Reading a nanobody interface with TusB

The target is TusB from Pasteurellaceae, a subunit of a bacterial sulfurtransferase complex. Its site is largely helical, with a hydrophobic patch beside a loop that carries polar and aromatic side chains.

Target sequence: MLYTLSKAQYNDETLSLLNYVNDNDAVILWQDGVLQAVKNPQFFANLPRCYLLEKDVIARGLQPLLSEFHTISLSEFVKLSEVYYPQIEV

Starting nanobody (VHH): EVQLLESGGGEVQPGGSLRLSCAASGFTFSSYTMSWYRQAPGKQREWVSTISKSGTTVYAESVKGRFTISRDNAKNTLYLQMSSLRAEDTAVYYCAAWYMPGPRGSSYYYWGQGTLVTVKP

A model of the two together, with the target as the first chain:
């Protein structure tokens, strides 16, 4: 599955969906969702495949806080969506 | 062993100011990203602000323009300057330190004991 997070804020019930992420899945943080890695760095750093859309990190000035995370381009996002499916917007 | 000790909490009137401190020991403070979190009675812990090793800051929308995070690496101390305080800012405030050595996702996380801030009506 491909899990996508686009919001800065989620309640705990919604975030509990990420407890089902396994080695066959990927997680993408994009738009305001890149802030999730700032808010809860330990959780997202420990996911099997967690990616941040580079343009959204740069647009928010978050590179100094998120430099250790794997960033991707929009074209890489599209390629991931072809490998990891179905897509779930969290 | 790692210790994070918050101080500076107390009671304050609406519109007032407080400065929180977090004294760190047992790790290389300058290598860590530092954060403040808060937990109001009956609510979940929420993120307040983060400051990177290099001093880049980011704030929760609810505190932007009122709170300022800063660090003094020579004193191993994190600060939160709070101004224009409101009843909704009443909470136990926690400092946290985290370090991520690389893209592998292993991380080290330390928490303080908390300091209580009460904004009275």

Numbering is sequential along each chain and follows no antibody scheme. All structures and outcomes here are predicted by computation, not measured.

In the starting model, the binder's framework residues Y37 and Q44 hydrogen-bond to the target's K39 backbone and D12, while W47 rests against target L35, V38 and K39. CDR2 covers target V38, L62, P64 and L65, and CDR3 meets P41, Q42, E68 and F69. Each candidate is made from, and compared with, the best design so far, called the template.

Candidate S52K+V58T ranks far worse. In the template's CDR2, S52 lies against target P64 and L65, and V58 against L62 and L65. The candidate has no reliable placement, so its contacts cannot be read. Lysine may crowd this hydrophobic patch, and threonine adds a hydroxyl that may lack a partner.

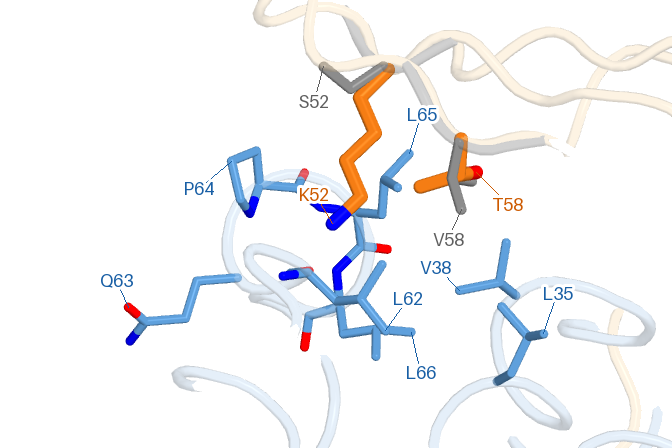
S52K+V58T laid onto the template's pose near target L62, P64 and L65, with old side chains gray, new ones orange and target residues blue. In every panel, a dashed line is a polar contact in that particular model; the text follows the consensus of the predictions, so the two can differ.

With S52D+R104Y, the modelled interface deteriorates sharply and no dependable pose emerges. R104 in CDR3 has no lasting target contact in the template, so suspicion falls on the aspartate, whose charge would be costly to bury against target P64 and L65.

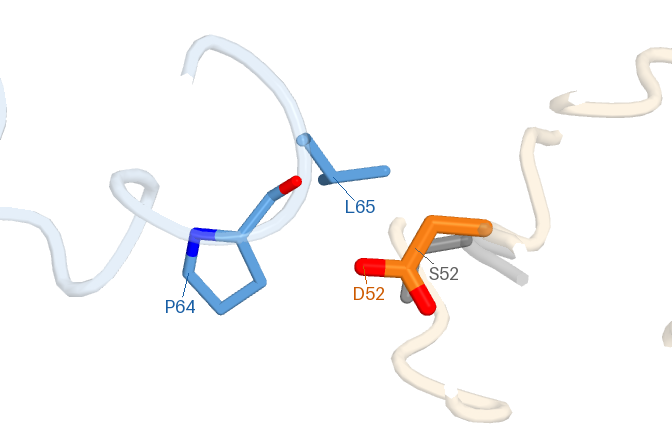
S52D beside target P64 and L65.

V58I+M100E also ranks far worse, leaving the pose uncertain. M100 in CDR3 normally contacts target E68 and F69, and a glutamate there could repel E68. Isoleucine keeps position 58 hydrophobic but may fit less well against target L62 and L65.

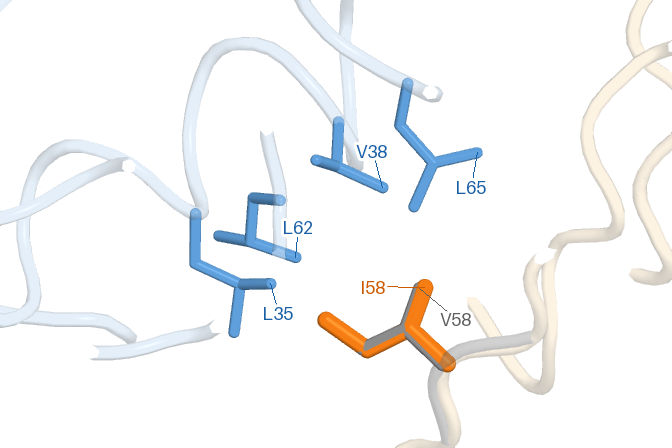
V58I overlaid on the template's pose near target L62 and L65.

The pair S52R+S54G ranks far below the template and cannot be placed with confidence. Arginine may be too bulky for the serine's spot against target P64 and L65. Binder S54 only grazes P64, although glycine could loosen CDR2.

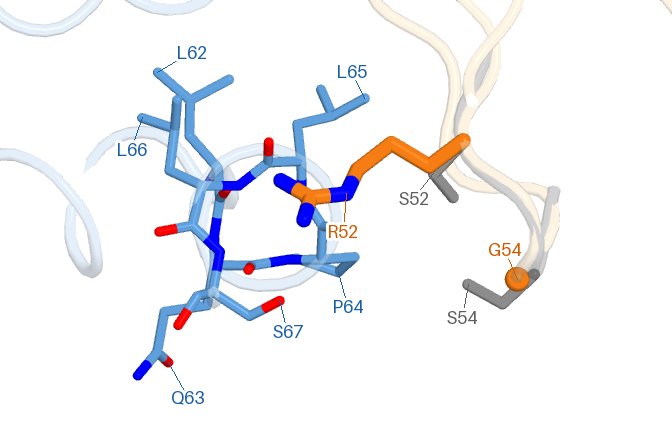
S52R+S54G in the template's pose, alongside target L62 through S67.

Under T50L+S52M, the modelled interface deteriorates severely. Binder T50 sits against target V38 and L65, close to S52, and with both replaced the pose is unresolved. Both new side chains are hydrophobic, which suggests that matching the patch's chemistry is not enough when space is limited.

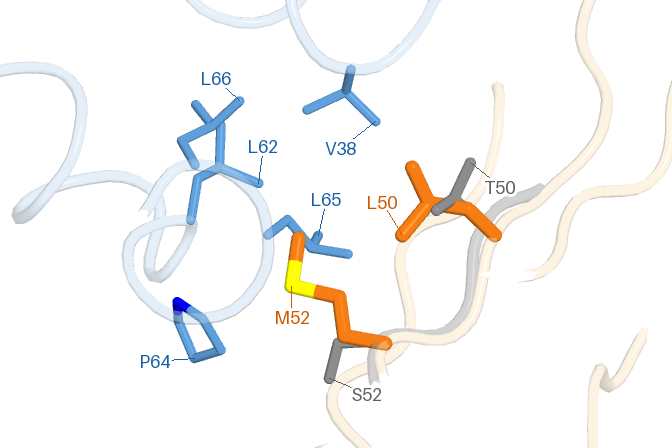
T50L+S52M superimposed on the template's pose near target V38, P64 and L65.

Candidate T33D+P103L ranks much worse and yields no trustworthy pose. In the template, T33 of CDR1 just brushes target L65, and P103 of CDR3 just reaches target E68. Such light contacts explain little, though a charge near L65 or a more flexible CDR3 could matter.

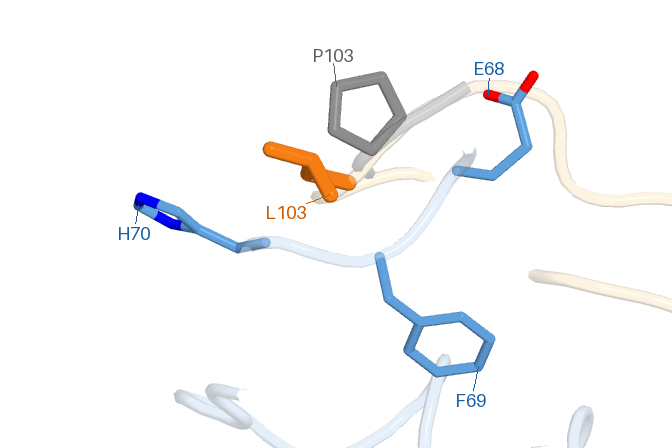
P103L with target E68, F69 and H70.

For S52L+M100H, the ranking is far worse, with no clear placement. Leucine again enlarges the side chain facing target P64 and L65, while histidine replaces the flexible methionine beside target E68 and F69 with a polar ring. Either could be responsible.

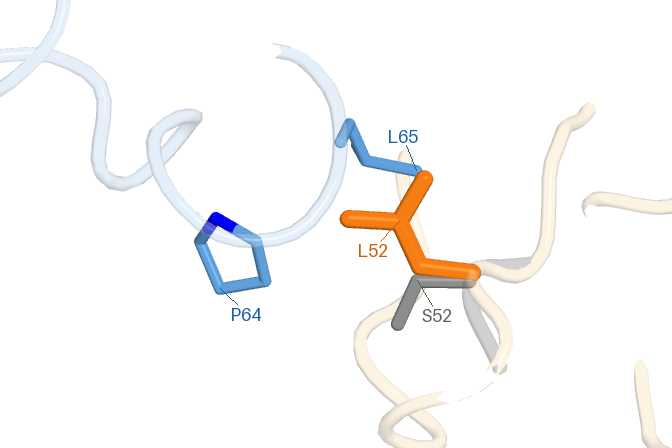
S52L set onto the template's pose beside target P64 and L65.

M100D+P103S makes the modelled interface deteriorate greatly, so the starting design remains the template. No settled pose is available, but aspartate would put a negative charge near target E68, and losing the proline may relax CDR3.

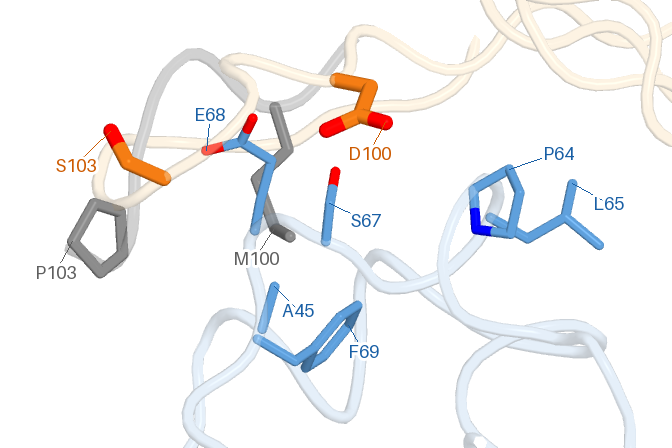
M100D+P103S laid onto the template's pose near target A45, E68 and F69.

Candidate M100R+Y109L ranks far better and becomes the template. Binder R100 gives up methionine's contact with target F69, lies against A45 and E68, and hydrogen-bonds to the E68 backbone. Binder L109 keeps the tyrosine's contact with target Q42 but loses P41. Elsewhere in CDR3, W98 gains a hydrogen bond to target Q42, the G102 backbone gains one to target E68, and P103 settles against E68. A long, positive hydrogen-bond donor plausibly suits this acidic spot better than glutamate, aspartate or the shorter histidine, though the two mutations cannot be credited separately.

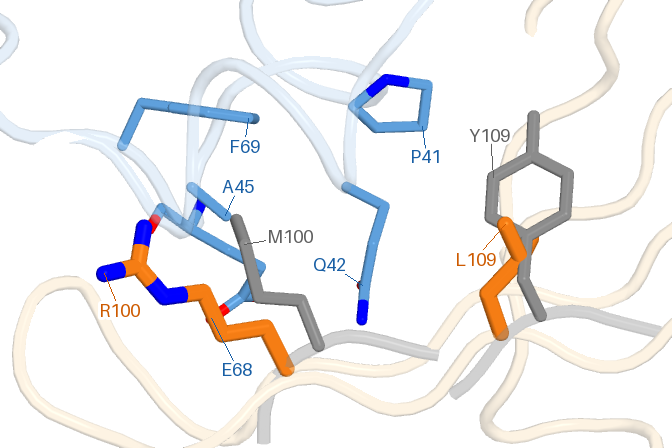
M100R+Y109L among target P41, Q42, A45, E68 and F69.

W98F+L109Q leaves the ranking essentially unchanged and is not carried forward. Binder F98 retains tryptophan's contacts with target P41, Q42 and F69, exchanges E68 for A45, and loses the hydrogen bond to Q42. Binder Q109 still meets Q42, while binder S107 moves its hydrogen bond from target Q42 to N46. A smaller aromatic ring appears sufficient in this pairing.

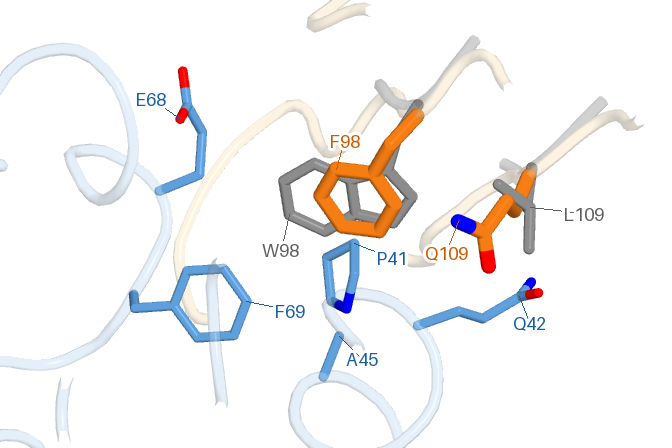
W98F+L109Q with target P41, Q42, A45, E68 and F69.

With R104D+S106P, the modelled interface improves, and both mutations join the template. Where R104 has no stable partner, binder D104 hydrogen-bonds to target H70. Position 106 makes no lasting contact before or after, though proline may stiffen CDR3. The hydrogen bonds from binder W98 to target Q42 and from binder G102 to target E68 are lost, so the new bond, the loop's shape or both apparently outweigh them.

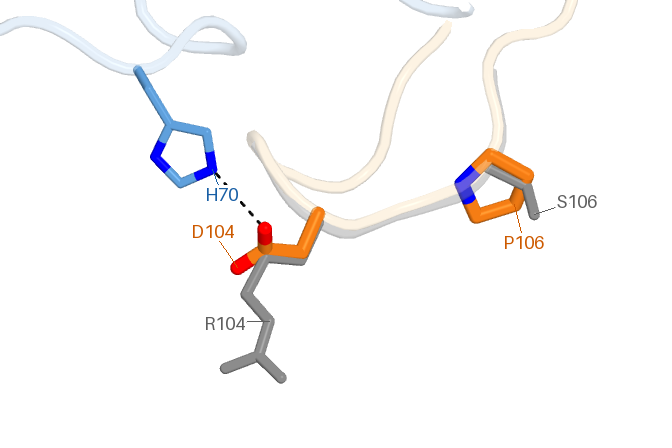
R104D+S106P with target H70.

T50N+W98Y ranks far worse than this template and has no dependable pose. Asparagine is more polar than the threonine facing target V38 and L65. Binder W98 rests on target P41, E68 and F69, and since phenylalanine is tolerated in the previous template, any harm from tyrosine may come from its hydroxyl.

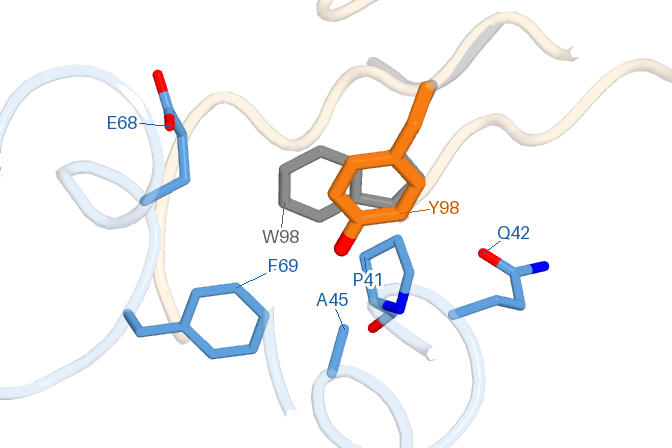
W98Y overlaid on the template's pose near target P41, E68 and F69.

Given W98V+P103H, the modelled interface deteriorates drastically and the placement becomes uncertain. Valine probably cannot span target P41, E68 and F69 as tryptophan does. The template's P103 now lies against target E68, F69 and H70, so histidine could disturb both these contacts and the loop's shape.

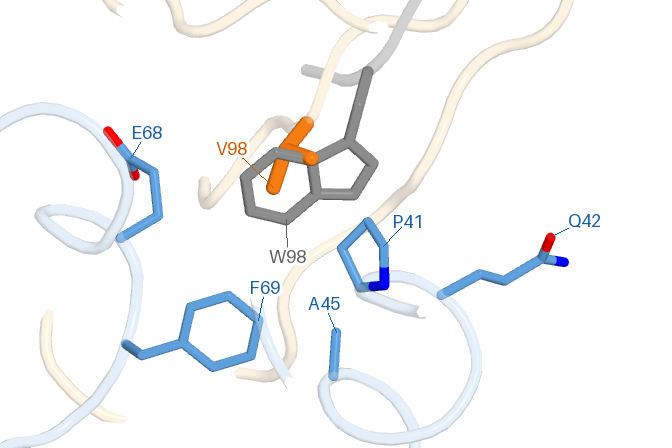
W98V facing target P41, E68 and F69.

Candidate I51A+Y108Q ranks about level with the template, which stays in place. Binder positions 51 and 108 only skim target L65 and Q42, respectively, both before and after mutation. The binder's G102 backbone regains its hydrogen bond to target E68 without evident benefit.

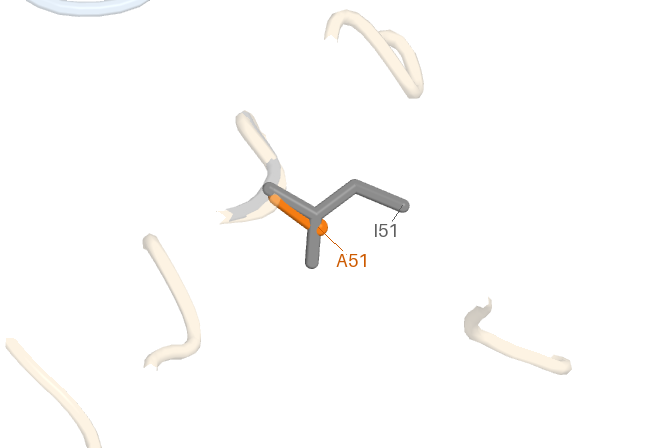
I51A, with no target residue close enough to draw.

V58Y+L109S ranks far worse, and no reliable pose results. Tyrosine is probably too large for valine's place against target L62 and L65. Serine may also be too short to reach target Q42, which tyrosine, leucine and glutamine all contact from position 109.

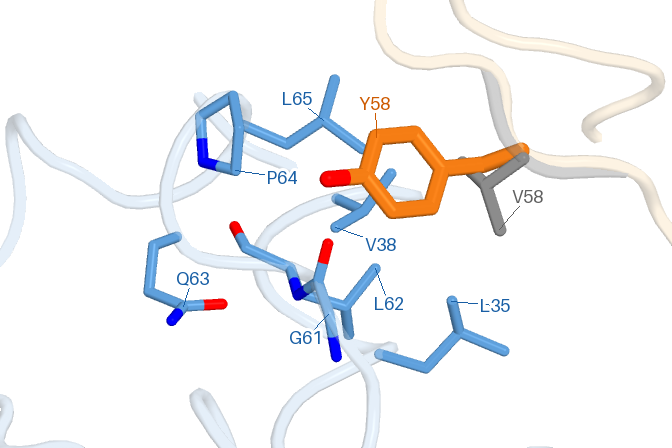
V58Y superimposed on the template's pose near target L62 and L65.

With T56I+D104H, the modelled interface deteriorates. Binder I56 contacts target P64 just as threonine does, but H104 merely brushes target H70, losing aspartate's hydrogen bond. Binder V58 also loses target L62 and binder P103 loses target E68, while W98 gains contact with target Q42. The missing hydrogen bond is a plausible cause, although a shift in CDR2 may contribute.

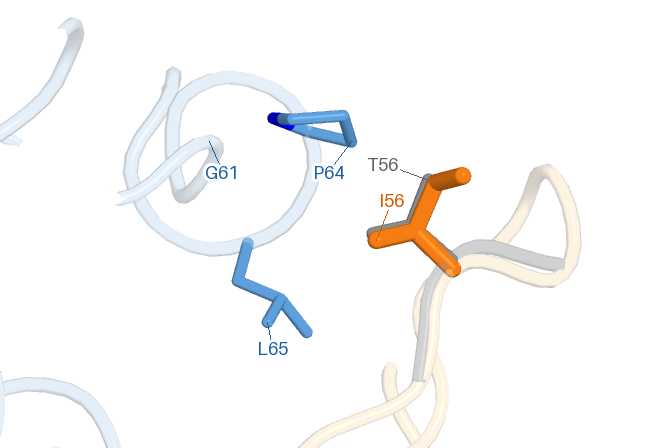
T56I beside target G61, P64 and L65.

The best design overall carries M100R+R104D+S106P+Y109L. It ranks far better than the start, and its interface is predicted with confidence.

Final sequence: EVQLLESGGGEVQPGGSLRLSCAASGFTFSSYTMSWYRQAPGKQREWVSTISKSGTTVYAESVKGRFTISRDNAKNTLYLQMSSLRAEDTAVYYCAAWYRPGPDGPSYLYWGQGTLVTVKP

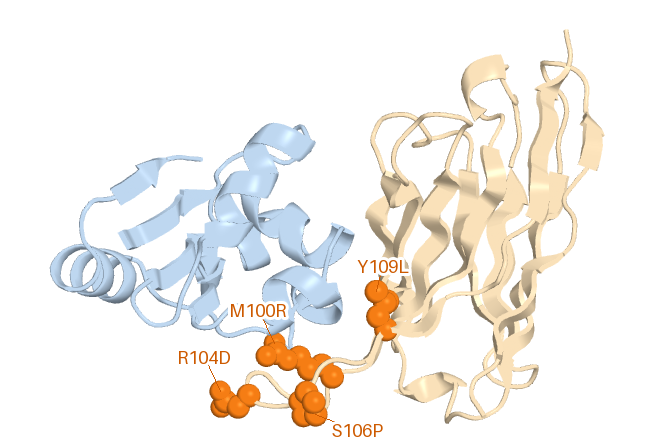
The whole final complex, with the target pale blue, the binder pale orange and the side chains that differ from the start as orange spheres.

The predictions favor compact CDR2 side chains against target V38, L62, P64 and L65, namely binder T50, S52, T56 and V58. Binder Y37, Q44 and W47 supply the framework contacts, and K53 forms a salt bridge with target E68 in the final model, but no candidate varies these four.

In CDR3, they favor tryptophan or phenylalanine at 98 against target P41 and F69, arginine at 100 bonding to the backbone of target A45 and E68, proline at 103 against the target loop, and aspartate at 104 for target H70. Binder S107 and a side chain of sufficient reach at 109 engage target Q42. Because the mutations come in pairs, each preference is an inference. On that basis, the predictions argue against larger or charged residues at 52, changes of size or polarity at 50 and 58, acids at 100, valine or tyrosine at 98, and removing the proline at 103.